# Residue replacements in a minibinder against TonB

The target was the energy transducer TonB from Saprospiraceae.

Target sequence: MNTLRYSFLLILLMLRLKTFCQNTVPQHLNVKEKIGWIPFDKSLDNSNFKVCDELNIEEYYQVNPSYGEGMPSIRKYISSHQKELEELCEKDGYVISRFVINCQGQTDRYRTKFMSLNYTDENSVNAELQKKIIQLTRNMGNWSPGKYEGKTYDCYQHLKFLFKNSQLVDILF

Starting binder sequence: MKKLSKSVETAVIDFMLGGNPIPILDNKEDVKDFVEAIFEVGKLDELKELVKTLDKKDPKVQLVEEEIKKIEKENQ

This is the structural model for those sequences.
Amino acid sequence: MNTLRYSFLLILLMLRLKTFCQNTVPQHLNVKEKIGWIPFDKSLDNSNFKVCDELNIEEYYQVNPSYGEGMPSIRKYISSHQKELEELCEKDGYVISRFVINCQGQTDRYRTKFMSLNYTDENSVNAELQKKIIQLTRNMGNWSPGKYEGKTYDCYQHLKFLFKNSQLVDILF
Amino acid sequence: MKKLSKSVETAVIDFMLGGNPIPILDNKEDVKDFVEAIFEVGKLDELKELVKTLDKKDPKVQLVEEEIKKIEKENQ
């Protein structure tokens, strides 16, 4: 008797969780003026990499791309490089790799930032660490593309590498 | 800066990367803490520009606008 009621309540709870992922589809604004847009750059990017819709690259939290089993797979990949990253760390803070995952799960358009623990943008700091992190995130290979209502999308994804006391203490989205 | 909750810290960093952090914020206190943090790092004008692109009927967007107005008034 109560098993059906519990299953129904779980379905309602799951529907409410999906409601918190609101449909915040970006407005069709001038792409060049969007905050966070990563244009193609001939000096940095692979000319063979293509997105499905340059005007509609989604945010990762809207379409939920994935790498393997998620963050555990990411941490496993990075763990074999952890000491090398720690040796390159000059200042504690966040090293961030941000990139595009296209609707086929291929990745490109990698950019890095360094932010201090107080969230100040100090992008010239940790230059060799930033370079290594681009290399590692590029070498992860393909992701499962973002999906929403049965359709695949291009999306932005990033990984935040947190360093404290010159140790890699966390990896975050 | 005061220590931020993990969700607010995530929202601050996502905003600084040029994303839209507002869907990440879950409650009024997180919105307040977020707007205060953005003010402290000197990015309130950028937040105002982001908000102009968003749906004004969204209750979270309205809360963010309210907190922006409060902090601007307090710092005249």

All structures and effects described here came from computational prediction, and none was measured.

## Trial 1: valine in place of Leu17

Leu17, in the binder's first helix, packed against the target's Ile96, Arg98, Lys113 and His158. Once valine was introduced, the predicted interaction remained about the same, and the starting design stayed the running best. Valine kept the packing on Ile96 and Arg98 and lost the other two partners. A new backbone hydrogen bond to Arg98 may have offset its shorter reach.

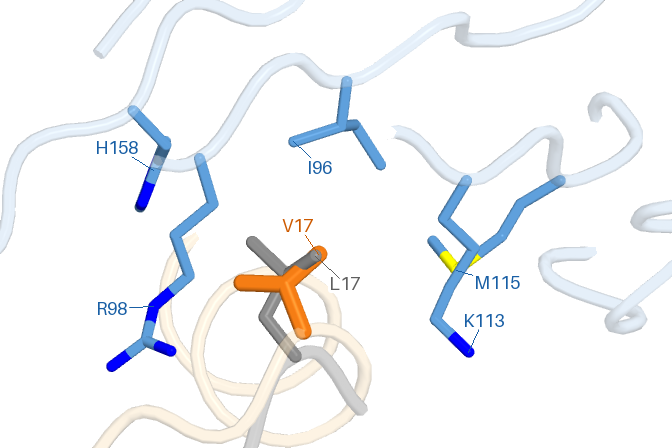
Valine in place of Leu17 near the target's Ile96, Arg98, Lys113 and His158, with the old side chain gray, the new one orange and target residues blue. Each close-up shows one of several predicted models, with close polar atoms joined by dashes; a bond that most other predictions lack is treated as absent in the text.

## Trial 2: valine in place of Glu46

Glu46, in the binder's third helix, had no consistent contact with the target. In silico, valine there proved a large downgrade and was dropped. The complex could no longer be modelled with confidence. Interface contacts did not explain this, although valine favors helices less than glutamate does and may have disturbed the binder's fold.

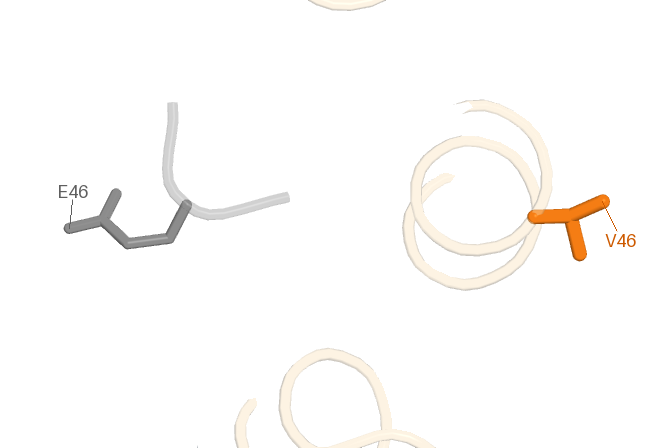
Valine in place of Glu46, laid onto the earlier design's pose, with no target residue close enough to draw.

## Trial 3: leucine in place of Met1

Met1, at the binder's N-terminus, rested against Tyr119 in a target loop. Leucine amounted to a large predicted setback and was not kept. No reliable binding arrangement emerged. Branched leucine may have fitted the ring less well than flexible methionine, but this was uncertain.

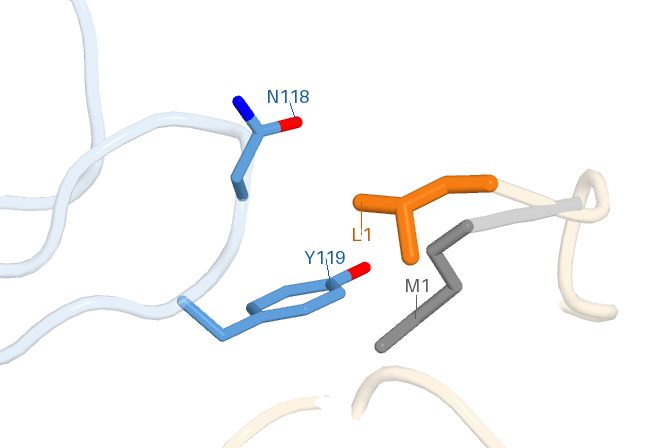
Leucine in place of Met1, near the target's Asn118 and Tyr119.

## Trial 4: arginine in place of Lys6

Lys6, in the binder's first helix, formed a salt bridge with the target's Asp170. With arginine in place, predicted binding was about the same as for the running best, so lysine stayed. Arginine preserved the bridge and added packing on the target's Leu172, which suggested that either long, positive side chain could serve.

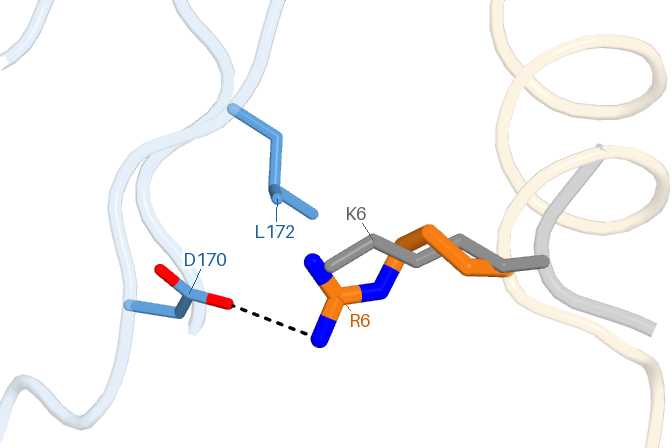
Arginine in place of Lys6, beside the target's Asp170 and Leu172.

## Trial 5: tyrosine in place of Met1

This replacement returned to the binder's terminal methionine, which lay on the target's Tyr119. Incorporating tyrosine reduced predicted affinity, though less than leucine had, and methionine was retained. The binder's placement was again uncertain. Neither a branched nor an aromatic side chain had matched methionine, for reasons the contacts left open.

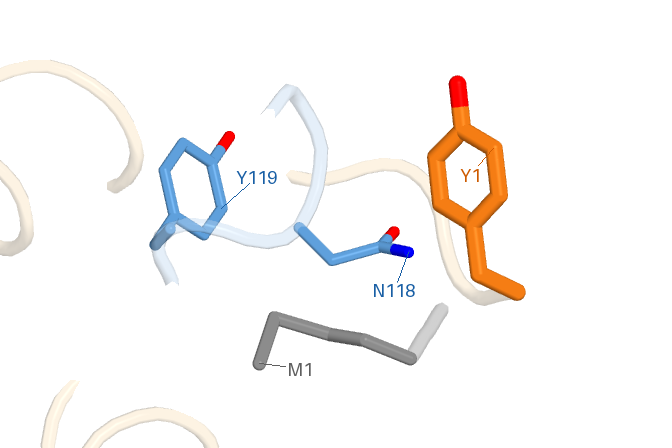
Tyrosine in place of Met1, laid onto the earlier design's pose near the target's Asn118 and Tyr119.

## Trial 6: serine in place of Thr10

Thr10, in the binder's first helix, only grazed the target's Lys160 and Phe173. The modelling pointed to a large gain in affinity with serine, and this design became the running best. Ser10 hydrogen-bonded to Lys160 and to the backbone of Phe173. Removing threonine's methyl group probably let the hydroxyl approach both partners.

The binder also shifted on the target. Its Lys6 and Glu9 gained packing on Leu172, while its Leu4 and Glu9 lost their contacts with Tyr119. The gain came even though Lys6 now lay near the target's like-charged Arg75.

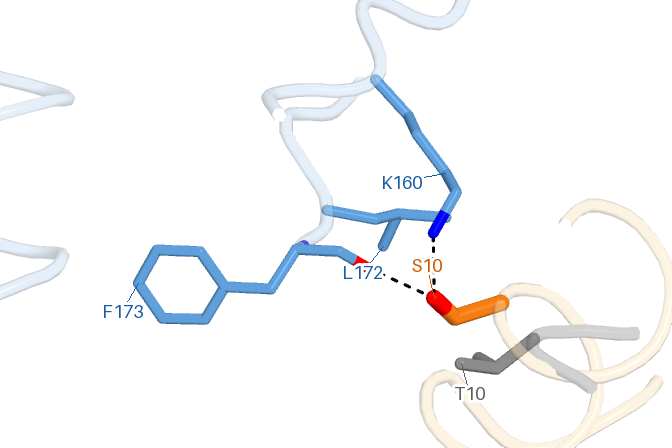
Serine in place of Thr10, near the target's Lys160, Leu172 and Phe173.

## Trial 7: tryptophan in place of Asp14

Asp14, one helical turn beyond Ser10 in the binder, formed a salt bridge with the target's Lys160. Once tryptophan was introduced, the predicted interaction weakened sharply, and the replacement was discarded. The ring packed on the target's Glu59, Tyr60, Tyr61 and His158, but the binder moved. Its Leu4 and Glu9 returned to Tyr119, and its Lys6 lost both Asp170 and Leu172. The added packing apparently could not repay the loss of two salt bridges.

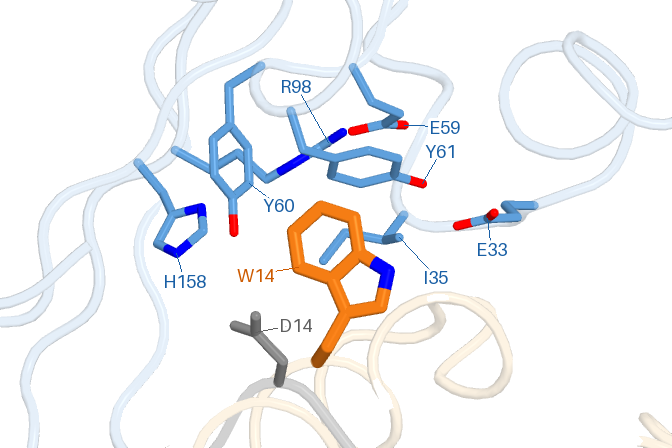
Tryptophan in place of Asp14, with target residues including Glu59, Tyr60, Tyr61 and His158.

## Trial 8: valine in place of Leu17

In the design carrying Ser10, the binder's Leu17 packed on the target's Ile96, Lys113 and Met115. Valine was computed to be a large downgrade, so leucine stayed. Val17 touched Ile96, Arg98 and Lys113 but missed Met115. The binder's Leu4 and Glu9 regained Tyr119, while its Lys6 and Glu9 left Leu172, partly undoing the changes seen with serine. Since the same replacement had been neutral in trial 1, leucine's reach seemed to matter specifically in the shifted arrangement.

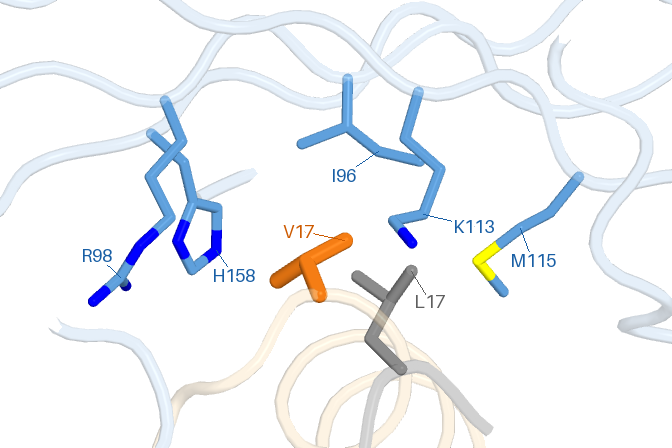
Valine in place of Leu17, near the target's Ile96, Arg98, Lys113 and Met115.

## Trial 9: aspartate in place of Ser10

The binder's Ser10 held hydrogen bonds to the target's Lys160 and the Phe173 backbone. The predicted result for aspartate was a large setback, and it was not carried forward. The model found no dependable position for the binder. A carboxylate could in principle pair with lysine, but it is larger than a hydroxyl and cannot normally donate a hydrogen bond, either of which may have mattered.

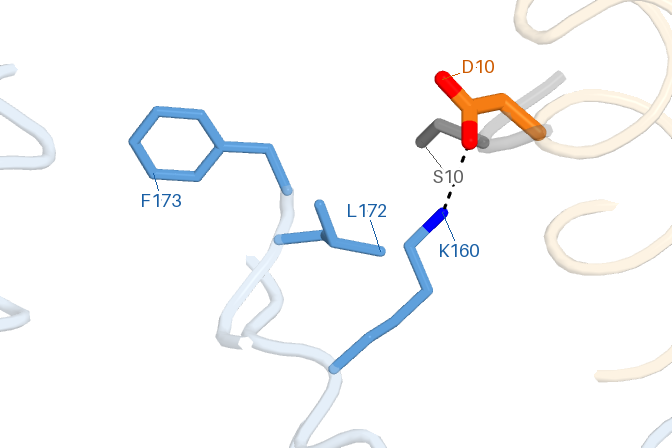
Aspartate in place of Ser10, near the target's Lys160, Leu172 and Phe173.

## Trial 10: glutamine in place of Asn20

Asn20, in the loop after the binder's first helix, brushed the target's Tyr61. With glutamine in place, predicted binding was far weaker than for the running best, and asparagine was kept. Gln20 made a backbone hydrogen bond to Tyr61, so the contacts did not account for the loss. Asparagine may have better suited the shape of the loop.

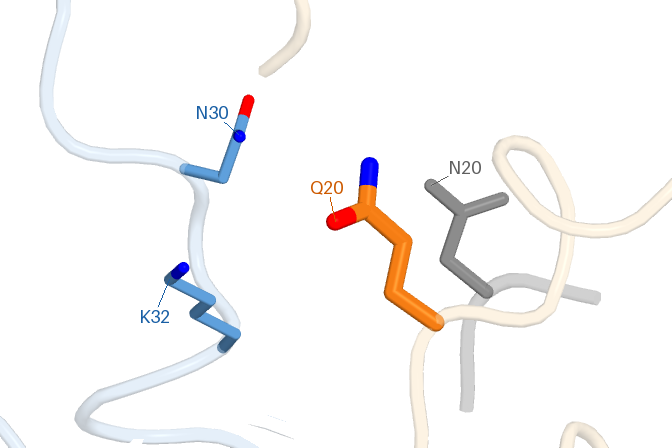
Glutamine in place of Asn20, near the target's Asn30 and Lys32.

## Trial 11: methionine in place of Ser10

This replacement exchanged the binder hydroxyl that bonded to the target's Lys160 and Phe173 for a long, nonpolar side chain. Incorporating methionine greatly reduced predicted affinity, and serine stayed. Met10 made only glancing contact with Tyr60, Lys160 and Phe173, and the binder's Met16 lost Tyr119. New hydrogen bonds from the binder's Asp14 to Tyr60 and His158, and from its Asn20 backbone to Tyr61, did not compensate. Position 10 appeared to need both small size and a hydroxyl.

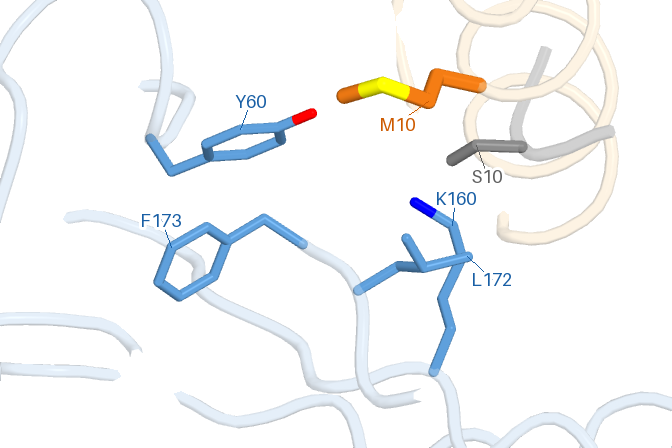
Methionine in place of Ser10, near the target's Tyr60, Lys160, Leu172 and Phe173.

## Trial 12: phenylalanine in place of Met16

Met16, in the binder's first helix, packed on the target's Met115 and Tyr119. The calculation indicated a large loss in affinity with phenylalanine, which was set aside. It yielded no trustworthy model of the complex. A rigid ring may have been unable to settle where the flexible methionine had fitted.

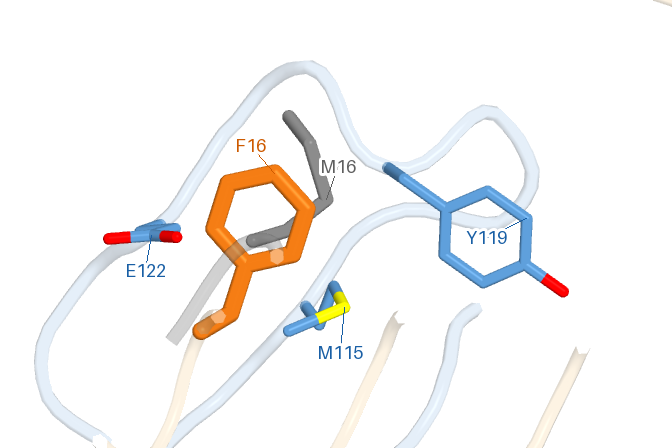
Phenylalanine in place of Met16, near the target's Met115, Tyr119 and Glu122.

## Trial 13: leucine in place of Gly19

Gly19, in the loop following the binder's first helix, made only marginal contact with the target's Ile35. Once leucine was introduced, the predicted interaction strengthened, and the design with Ser10 and Leu19 became the running best. Leu19 packed on Arg98 in a target strand. Arginine offers a nonpolar stretch below its charged tip, and leucine probably covered surface that glycine could not reach.

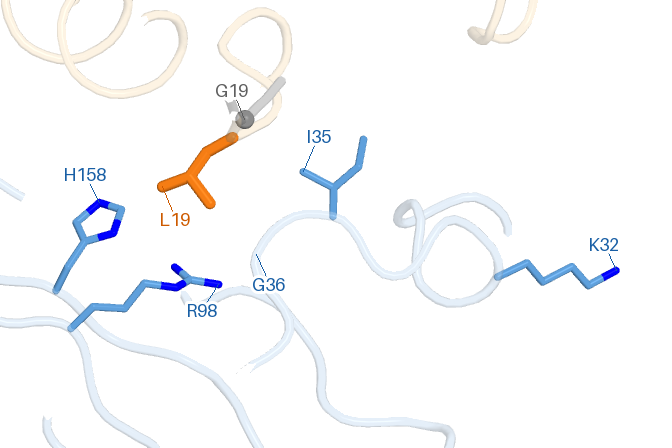
Leucine in place of Gly19, with target residues including Ile35, Gly36, Arg98 and His158.

## Trial 14: alanine in place of Ile24

Ile24, farther along the same binder loop, packed against Tyr61 in a target helix. Alanine was a downgrade in silico and was not adopted. It made no lasting target contact, although the binder's Leu4 regained Tyr119. A single methyl group was probably too short to reach the Tyr61 ring.

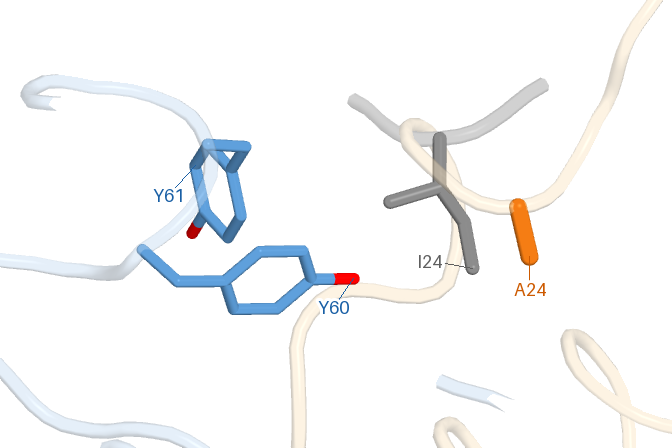
Alanine in place of Ile24, near the target's Tyr60 and Tyr61.

## Trial 15: aspartate in place of Ser10

With Leu19 now present, the binder's Ser10 still bonded to the target's Lys160 and Phe173 backbone. Aspartate represented a large predicted setback, and serine was retained. Asp10 merely skimmed Lys160, Leu172 and Phe173, forming neither hydrogen bond and no salt bridge. The binder's Glu9 lost its packing on Tyr94 and Leu172, while its Met1 gained Tyr119 and its Leu50 gained Ile35. As in trial 9, a nearby lysine seemed insufficient to make an acid fit.

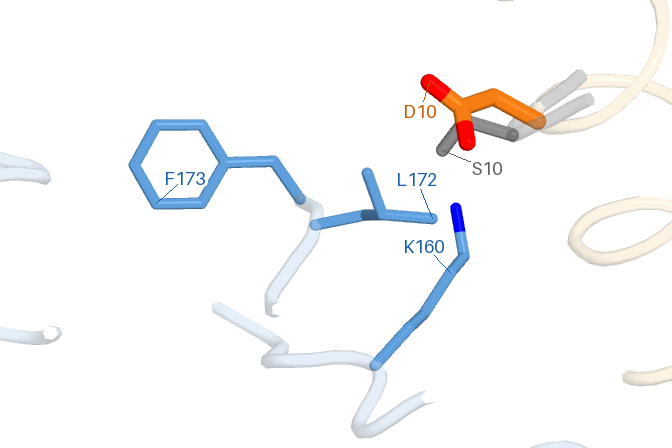
Aspartate in place of Ser10, beside the target's Lys160, Leu172 and Phe173.

## Trial 16: asparagine in place of Leu19

The binder's Leu19 lay against the target's Arg98. With asparagine in place, predicted binding was weaker than for the running best, so leucine remained. Asn19 lost that packing and only grazed the target's Ile35 and Gly36. Because the two side chains are similar in size, leucine's advantage over both asparagine and glycine probably came from its nonpolar surface.

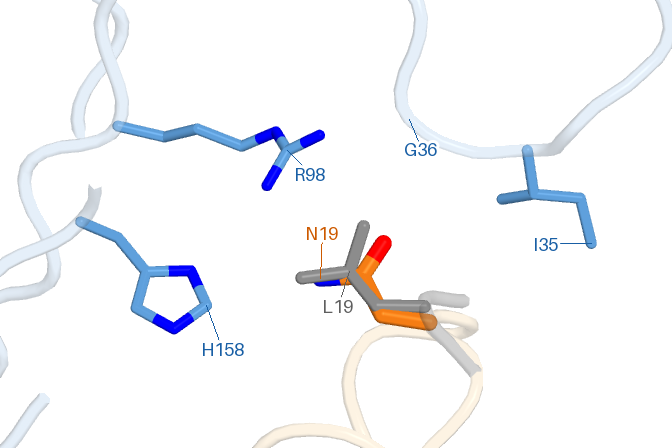
Asparagine in place of Leu19, near the target's Ile35, Gly36, Arg98 and His158.

## Trial 17: methionine in place of Leu50

Leu50, in the binder's third helix, sat at the very edge of contact with the target's Ile35. Incorporating methionine left predicted affinity essentially unaltered, and the running best stood. Met50 had no regular target partner. The original contact presumably contributed little, and both residues are nonpolar and well suited to helices.

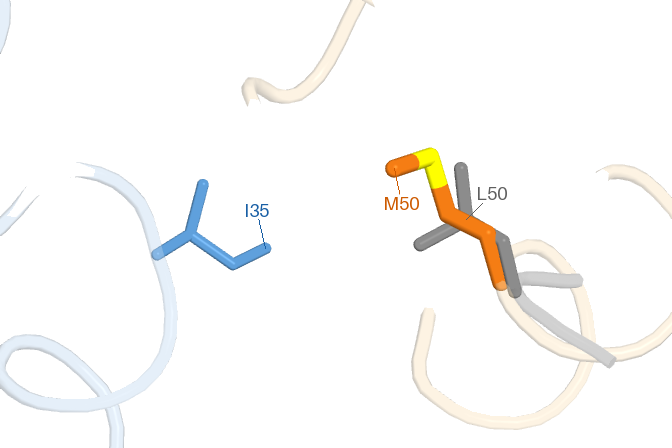
Methionine in place of Leu50, near the target's Ile35.

## Trial 18: lysine in place of Glu9

Glu9, in the binder's first helix, hydrogen-bonded to the target's Tyr94 and packed on Tyr94 and Leu172. The prediction suggested no real difference with lysine, and glutamate was kept. Lys9 touched Tyr94, Tyr119 and Leu172 only lightly, while the binder's Met1 gained packing on Tyr119 and its Leu17 on Glu122. Either Glu9's contacts mattered little or these gains balanced their loss.

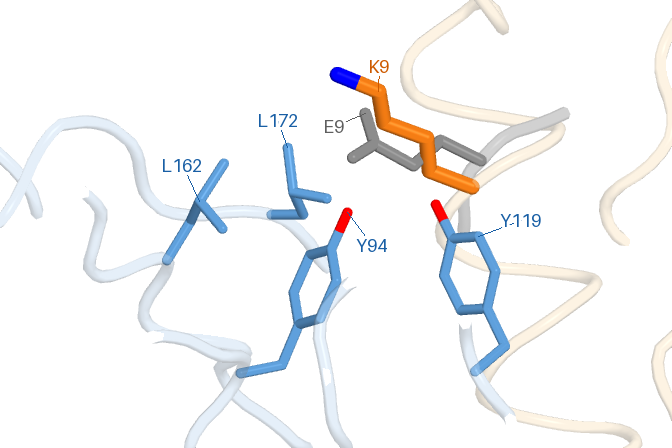
Lysine in place of Glu9, near the target's Tyr94, Tyr119, Leu162 and Leu172.

## The final design

The best design overall carried serine in place of Thr10 and leucine in place of Gly19. Its interface was modelled with confidence, and its predicted binding was far stronger than that of the starting design.

Final binder sequence: MKKLSKSVESAVIDFMLGLNPIPILDNKEDVKDFVEAIFEVGKLDELKELVKTLDKKDPKVQLVEEEIKKIEKENQ

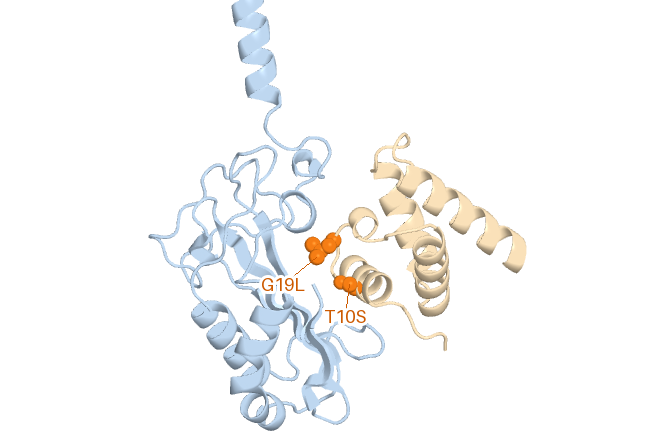
The whole final complex, with the target pale blue, the binder pale orange and the side chains that differ from the start shown as orange spheres.

## What the target wants from a binder

The predictions favored a first helix lying across the target's strands and anchored around its Lys160. This called for serine at binder position 10, bonding to Lys160 and the Phe173 backbone, and aspartate at position 14 for a salt bridge to Lys160. Position 6 paired with the target's Asp170, and lysine or arginine served equally in the starting design. Position 9 tolerated a reversal of charge.

Nonpolar side chains carried the rest of the modelled interface. Methionine was favored at binder position 16, against the target's Met115 and Tyr119, and leucine at position 17, against Ile96, Lys113 and Met115. In the binder's loop, leucine at 19 covered Arg98 and isoleucine at 24 covered Tyr61. The binder's Val12, Ile13 and Pro23 also packed on the target but were never varied.

The predictions argued against threonine, aspartate or methionine at binder position 10, tryptophan at 14, phenylalanine at 16, and valine at 17 once Ser10 was present. They also disfavored glycine or asparagine at 19 and alanine at 24. Met1, Asn20 and Glu46 were best left unchanged among the options tried, despite having little or no target contact in the final model.